# Editing a nanobody against a DUF1573 protein

The target was a DUF1573 domain-containing protein from a Bacteroidota bacterium.

Target sequence, possibly a single domain: MRSIVFCLLIFLSYSCFRAEGGKGGEDTKDETKPPVLEFARLTHHFGDVNQGEKVACRFIYRNAGGSDLVIHSAVASCGCTVPSFSREPLPPGGEESMEVVFDTAGRSGKQVKTIYVRSNASNNPVVLTIHAKVVLK

Starting nanobody, numbered sequentially along the chain: QVQLQESGGGLVQAGGSLRLSCAASGNIPSFDFMGWYRQAPGKEREFVAGILNGIIAYADSVKGRFTISRDNAKNTVYLQMNSLKPEDTAVYYCAAGNFSTDIEYWGQGTQVTVSS

Predicted complex (target, then binder):
Amino acid sequence: MRSIVFCLLIFLSYSCFRAEGGKGGEDTKDETKPPVLEFARLTHHFGDVNQGEKVACRFIYRNAGGSDLVIHSAVASCGCTVPSFSREPLPPGGEESMEVVFDTAGRSGKQVKTIYVRSNASNNPVVLTIHAKVVLK
Amino acid sequence: QVQLQESGGGLVQAGGSLRLSCAASGNIPSFDFMGWYRQAPGKEREFVAGILNGIIAYADSVKGRFTISRDNAKNTVYLQMNSLKPEDTAVYYCAAGNFSTDIEYWGQGTQVTVSS
């Protein structure tokens, strides 16, 4: 007793045009909607770290927009902090991570580092922050 | 040596404005980053606004109210703070960095107090 469901699916697949609003079509791009860079969090706390260690974290992000997201650059406020990211286009709804490595050599005390993430997204740039307390031994 | 000196802090009523300045002096390198952080009592230091290689960014809590600018000839960065709220009460720190030398400089901070 589900013949009507099959007919509706076939009927929708014959349509050459689909609007984005409310219809579904999860594989459909909408180039009129810009990409949106959405991070699950903007801040990471390393806590106490020993001077001379390299510590790393991941910032998970997704494309919450309607067209492919491309990360152009990720630049930190100092050379001690190195972000790594994919330059491949991320389709709408896709998920990736940005790894950030902080080198504590030559530093001490409380540290705040800022990463500017530039992309083709409408909310450009996005700022990430890491915190650490570098302790001397 | 490089020294960062903040000025322009003080007491202001909610809805008011302040303009912070941070001047660099000494053997000033080319700064890739100049910006502002703040620390409220019992809180960690947080990013407010910065200019990194000409790219301006703001913390979400200050977008539309604060404006950062830089005068390269004077090696000075400014923070225009409008529509101030009690939640903006903090010590504001100037920071500058040279990417190639991996050296960061911090000012001693200036107090901003926003009364209700």

All structures and binding outcomes here were predicted by computer, not measured.

## CDR3 and the contact with target Tyr116

Round 1 made the edit D102V in CDR3. The binder's Asp102 had formed a salt bridge with target Arg107 and lain against target Gly79 and Cys80, hydrogen bonding to their backbone. Predicted binding was essentially unchanged, so the starting design remained the current lead.

Val102 gave up the salt bridge and those hydrogen bonds, but still touched Cys80 and kept a backbone hydrogen bond to Arg107. The binder's Thr101 gained a backbone bond to Gly79, and its Phe99 traded target Cys78 for Val75. These adjustments may have offset the lost charge pair.

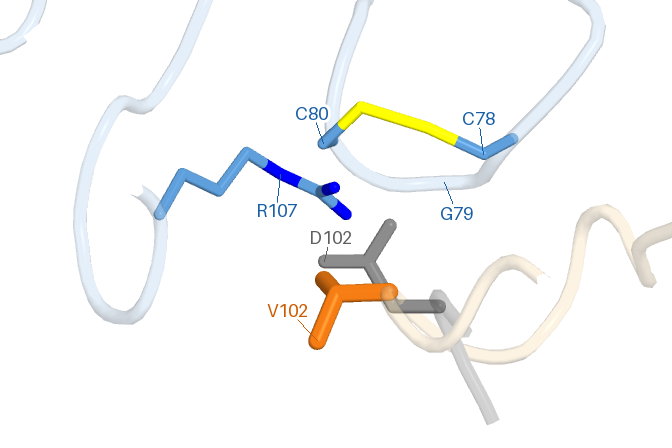
D102V near target Cys78, Gly79, Cys80 and Arg107, with the old side chain in gray, the new one in orange and target residues in blue. Here and below, any dashes link polar atoms that lie close in one sampled model; some don't hold up in repeat predictions, and the text doesn't count them.

Round 2 tried A57S in CDR2, where the alanine's methyl group had rested against target Tyr116. The result was a large predicted loss, and the edit was dropped.

The serine variant could not be placed reliably on the target, leaving no contacts to interpret. Plausibly, a hydroxyl in this spot had to shed its water without finding a new hydrogen-bond partner.

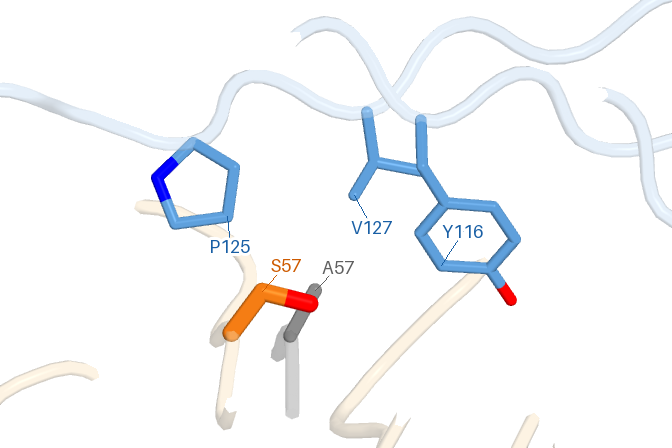
A57S with target Tyr116, Pro125 and Val127.

Round 3 returned to CDR3 with I103S, replacing an isoleucine that had no consistent contact with the target. The prediction hardly moved, and the current lead stayed.

Ser103 also stayed clear of the target, suggesting that a large hydrophobic side chain was not needed here.

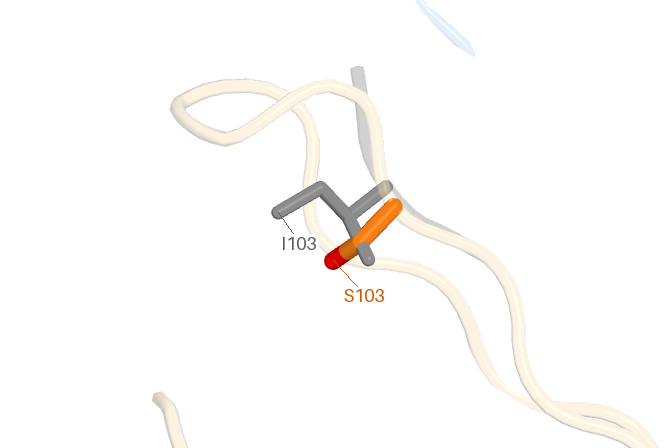
I103S, with no target residue near enough to draw.

## Around target Ser77 and Val75

Round 4 combined P29G/G97S. Pro29 in CDR1 had made no lasting target contact, while Gly97 in CDR3 had only grazed target Ser77. Together the edits brought a large predicted gain, and this design became the current lead.

Gly29 remained off the interface, but Ser97 hydrogen bonded to the backbone of Ser77. Exposed backbone in a loop offers polar groups that a small hydroxyl side chain can reach, making this bond an attractive explanation. However, replacing proline with glycine also frees a loop to take other shapes, and neither edit was tested alone, so the credit belonged to the pair.

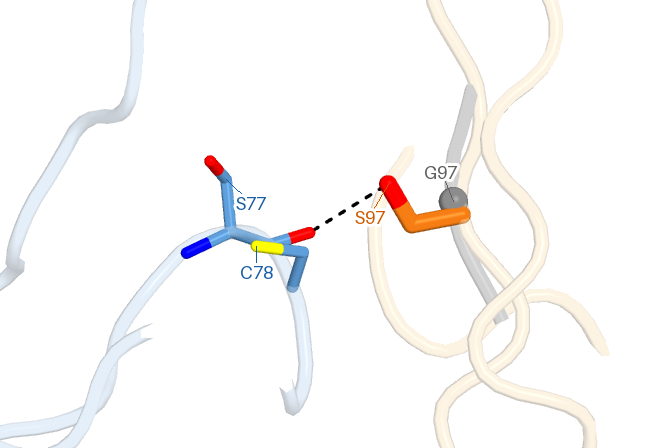
G97S beside target Ser77 and Cys78.

Round 5 introduced L52P in CDR2, whose leucine had nestled against target Val75 and Tyr116. There was no clear predicted gain or loss, and leucine was retained.

Pro52 touched Tyr116 but no longer Val75. Elsewhere, the binder's Phe99 and Thr101 made backbone hydrogen bonds to target Gly79, and Phe99 met target Ala76. Meanwhile, the binder's Phe33, Tyr37 and Glu44 loosened their contacts with target Ser77, Thr114 and His131, respectively. A compact nonpolar ring seemed acceptable here, perhaps because these shifts balanced out.

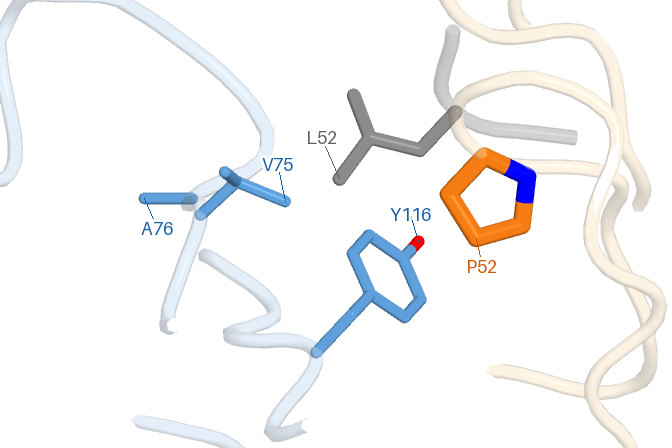
L52P with target Val75, Ala76 and Tyr116.

Round 6 tested F33Y in CDR1, adding a hydroxyl to a ring that had lain against target Ser77 and Tyr116. Predicted binding held level, so the edit was not carried forward.

Tyr33 kept the same partners without adding a hydrogen bond. The binder's Ile55 slipped off Tyr116, and its Asp102 lost the backbone bond to target Arg107. The ring shared by both residues probably did the work at position 33.

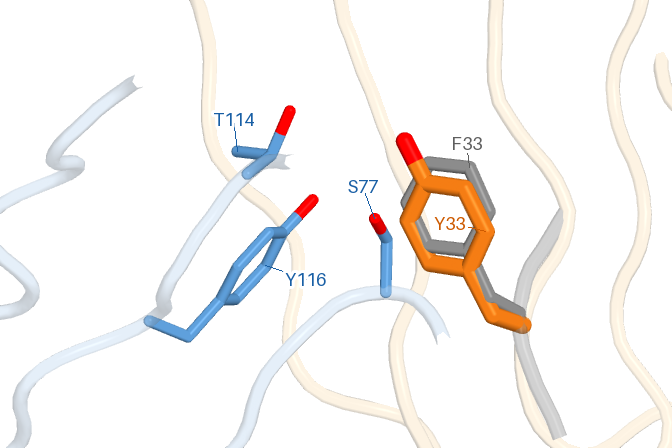
F33Y next to target Ser77, Thr114 and Tyr116.

In round 7, N53L replaced a CDR2 asparagine that had not engaged the target in any sustained way. This gave a predicted gain, and Leu53 joined the current lead.

The leucine just brushed target Val75. It may have extended the nonpolar surface next to the binder's Leu52, although so light a contact was only a partial explanation.

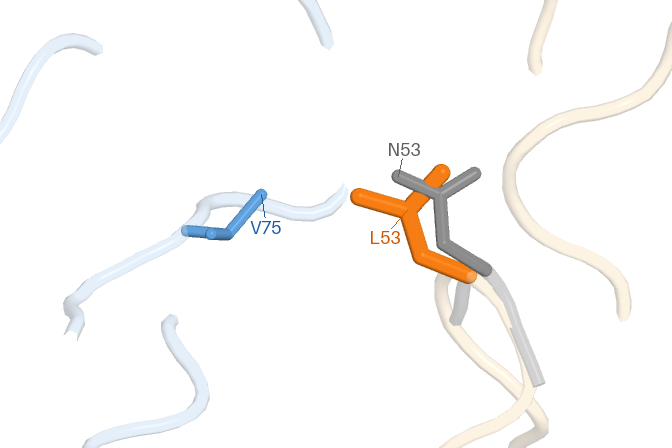
N53L and target Val75.

## The basic patch and the CDR2 face

Round 8 paired S97D/E104H in CDR3. Ser97 had bonded to the backbone of target Ser77. Glu104 had lain against target Cys78 and Lys113 and formed salt bridges with Arg107 and Lys113. A large predicted loss followed, and both edits were discarded.

Asp97 formed a salt bridge with Lys113 but did not keep the Ser77 bond. His104 only skimmed target Val112 and Lys113, and the binder's Glu44 no longer lay against target His131. A mostly neutral histidine is a poor substitute for a carboxylate between positive side chains, and moving the negative charge to position 97 apparently did not compensate. Either edit, or both, could have caused the loss.

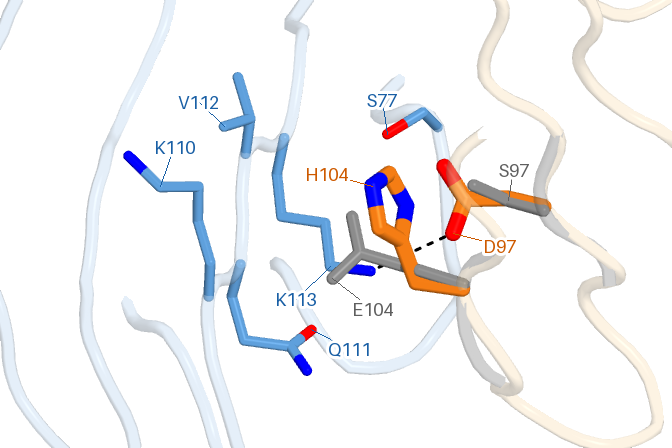
S97D/E104H with target Ser77, Lys110, Gln111, Val112 and Lys113, the old binder overlaid on the new pose.

Round 9 enlarged two CDR2 residues with G50V/L52Y. The backbone of Gly50 had hydrogen bonded to target Tyr116, and Leu52 had touched both that residue and target Val75. The pair produced a predicted loss and was set aside.

Val50 and Tyr52 both pressed against Tyr116, but the backbone bond and the Val75 contact disappeared. The binder's Ile55 and Ala57 also left Tyr116, and its Phe99 left target Ser77. New contacts, from binder Phe33 to Tyr116 and binder Glu104 to Ser77, did not make up the difference. The combined bulk probably disturbed the close fit around the target's tyrosine.

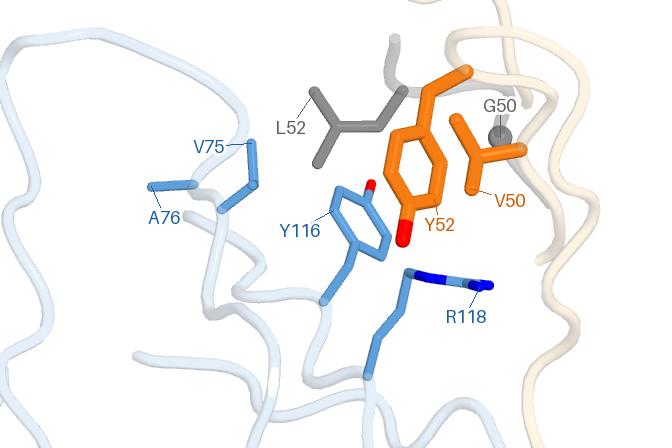
G50V/L52Y with target Val75, Ala76, Tyr116 and Arg118.

## CDR3 positions off the interface

Round 10 made N98S at a position with no regular target partner. The prediction stayed about where it was, as did the current lead.

Ser98 found no partner either. In the framework, the binder's Tyr37 stopped leaning on target Thr114, with little apparent cost. Either small polar residue seemed adequate at 98.

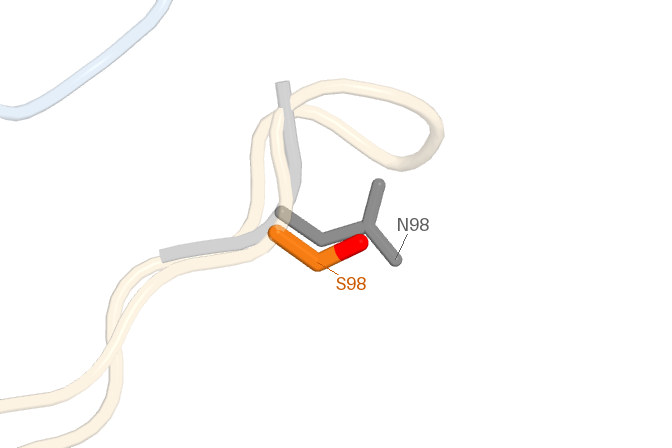
N98S, with no target residue close enough to show.

Round 11 revisited the noncontacting Ile103 with I103K. The outcome was a predicted gain, making this variant the current lead.

Lys103 formed no persistent target contact, and binder Tyr37 again eased away from target Thr114, so the contacts did not explain the gain. Since serine had made no difference here in round 3, simply removing a hydrophobic side chain was unlikely to be the whole reason. An indirect effect of lysine's charge or length on the loop was possible.

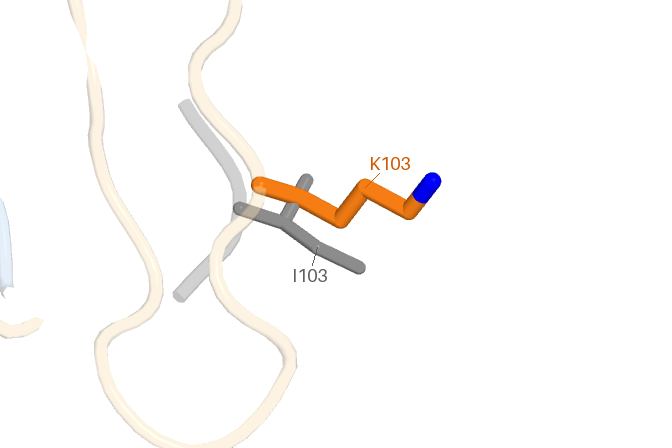
I103K, with no target residue within drawing range.

## CDR2 and the Val75–Tyr116 surface

Round 12 tried L52T. In the current lead, Leu52 touched target Val75, Ala76 and Tyr116. Threonine brought a predicted loss and was not kept.

Thr52 held on to Val75 and Tyr116 but fell short of Ala76, while the binder's Ile55 reached Val75 and its Ser97 reached target Cys78. Reach alone was an unconvincing explanation, because the tolerated proline had not touched Ala76 either. More likely, threonine's hydroxyl or branched shape suited this largely nonpolar patch poorly.

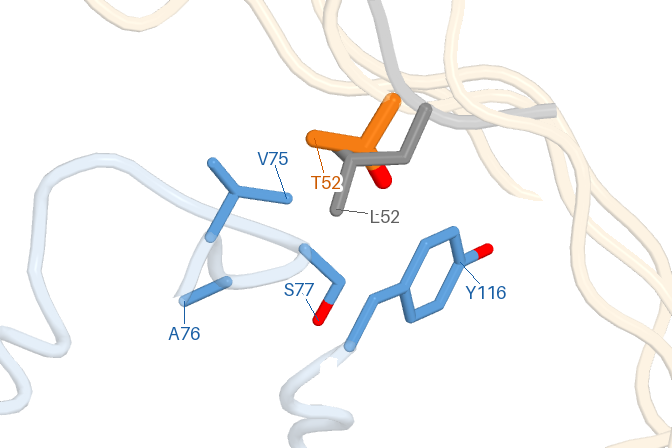
L52T with target Val75, Ala76, Ser77 and Tyr116.

Round 13 made I56L, where the isoleucine had only glancing contact with target Tyr116 and Pro125. Predicted binding was much the same, and isoleucine stayed.

Leu56 touched the same residues just as lightly, and binder Tyr37 exchanged its hydrogen bond to target Thr114 for a packing contact. At the rim of the interface, the difference between these isomers appeared to matter little.

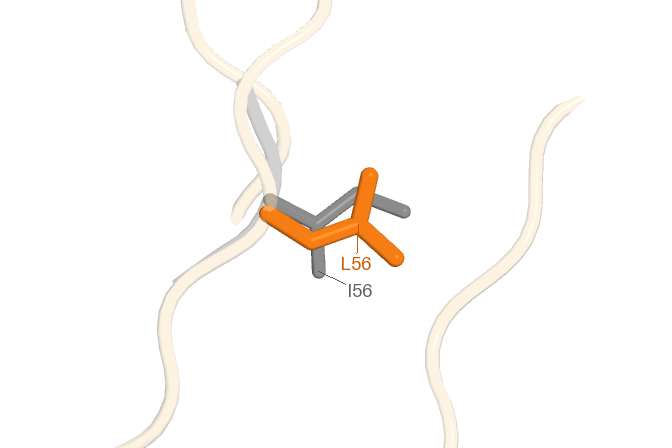
I56L, with no target residue near enough to appear.

Round 14 combined I51V/L52Y. Ile51 had lightly touched target Tyr116, while Leu52 had spanned target Val75, Ala76 and Tyr116. The predicted loss was large, leaving the current lead in place.

Val51 lost touch with the target, and Tyr52 kept Val75 and Tyr116 but not Ala76. The binder's Phe33 gained contact with Tyr116, whereas its Ile55 lost contact and its Gly50 lost the backbone hydrogen bond. The resemblance to round 9 suggested crowding by Tyr52, although that edit was never tested alone.

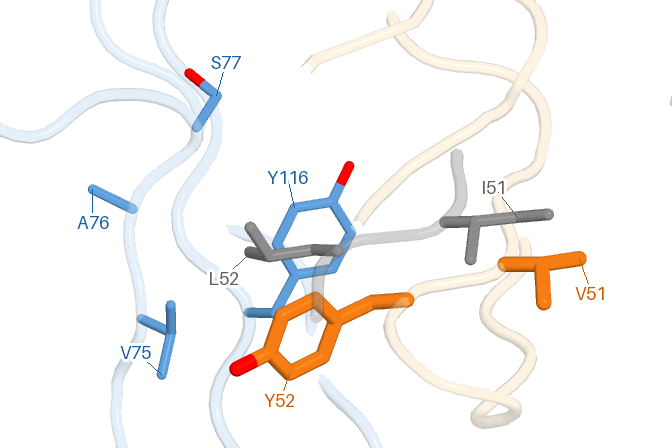
I51V/L52Y with target Val75, Ala76, Ser77 and Tyr116.

Round 15 joined L52F in CDR2 with F99R in CDR3. Leu52 had covered target Val75, Ala76 and Tyr116, and Phe99 had rested on target Ser77 and Cys78. This pair gave a large predicted loss and was dropped.

Both new residues kept the old partners and added more. Phe52 reached Ser77, while Arg99 reached Val75 and hydrogen bonded to the backbone of Ala76. Contacts also appeared from binder Phe33, Tyr37 and Asp102 to target Tyr116, Thr114 and Gly79, respectively. However, binder Ile55 left Tyr116, Glu104 left Cys78, and Trp106 left target Val112. Crowding at 52, the cost of stripping water from arginine, or both may have outweighed the additions. A longer list of contacts need not mean a better fit.

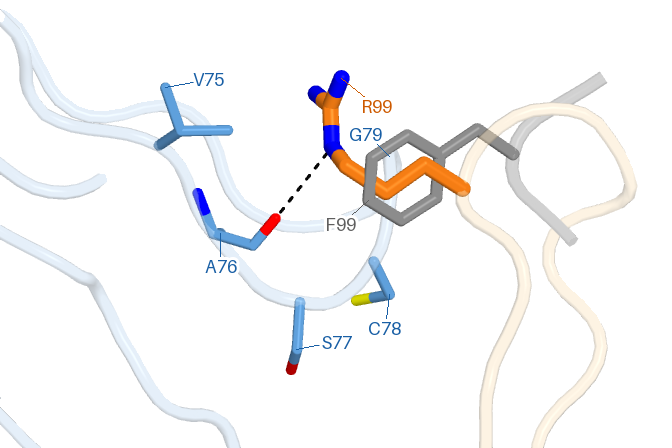
F99R with target Val75, Ala76, Ser77, Cys78 and Gly79.

## The whole interface

The best design was the lead from round 11, carrying P29G/N53L/G97S/I103K. It showed a large predicted gain over the start, with a confidently modelled interface.

Final sequence: QVQLQESGGGLVQAGGSLRLSCAASGNIGSFDFMGWYRQAPGKEREFVAGILLGIIAYADSVKGRFTISRDNAKNTVYLQMNSLKPEDTAVYYCAASNFSTDKEYWGQGTQVTVSS

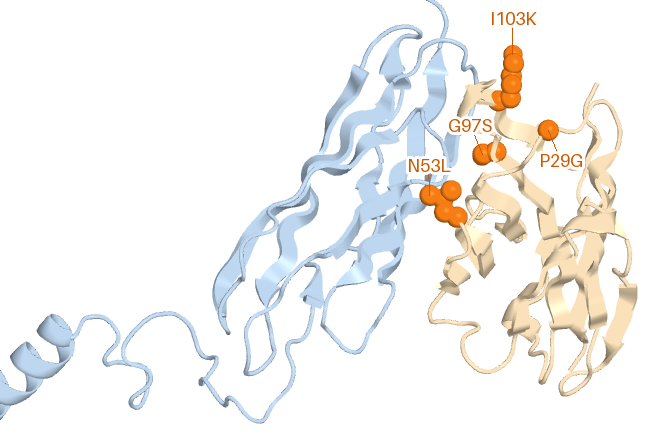
The final complex, with the target in pale blue, the binder in pale orange and side chains that differ from the start as orange spheres.

The predictions favor a close, mostly nonpolar fit around target Tyr116, supplied by the binder's Phe47, Leu52, Ile55 and Ala57, with a backbone hydrogen bond from Gly50. Positions 50 and 57 appear best kept tiny and free of polar side chains. Position 52 suits a modest aliphatic residue, and leucine at 53 is favored beside target Val75.

Along the target's Ser77–Cys78 loop, the favored arrangement has aromatic rings at binder positions 33 and 99 and a hydrogen-bonding serine at 97, introduced together with Gly29. Binder Glu104 supplies a negative charge for target Arg107 and Lys113, while the charge at 102 seems dispensable. Lysine is preferred at 103 for reasons the contacts leave open. The framework contributes too, though it went unedited: binder Tyr37 and Trp106 meet target Val112, Tyr37 bonds to Thr114, and Glu44 meets His45 and His131.

The predictions argue against serine at 57 and threonine at 52. They also disfavor every tested combination with an aromatic ring at 52, and the paired removal of Ser97 and Glu104.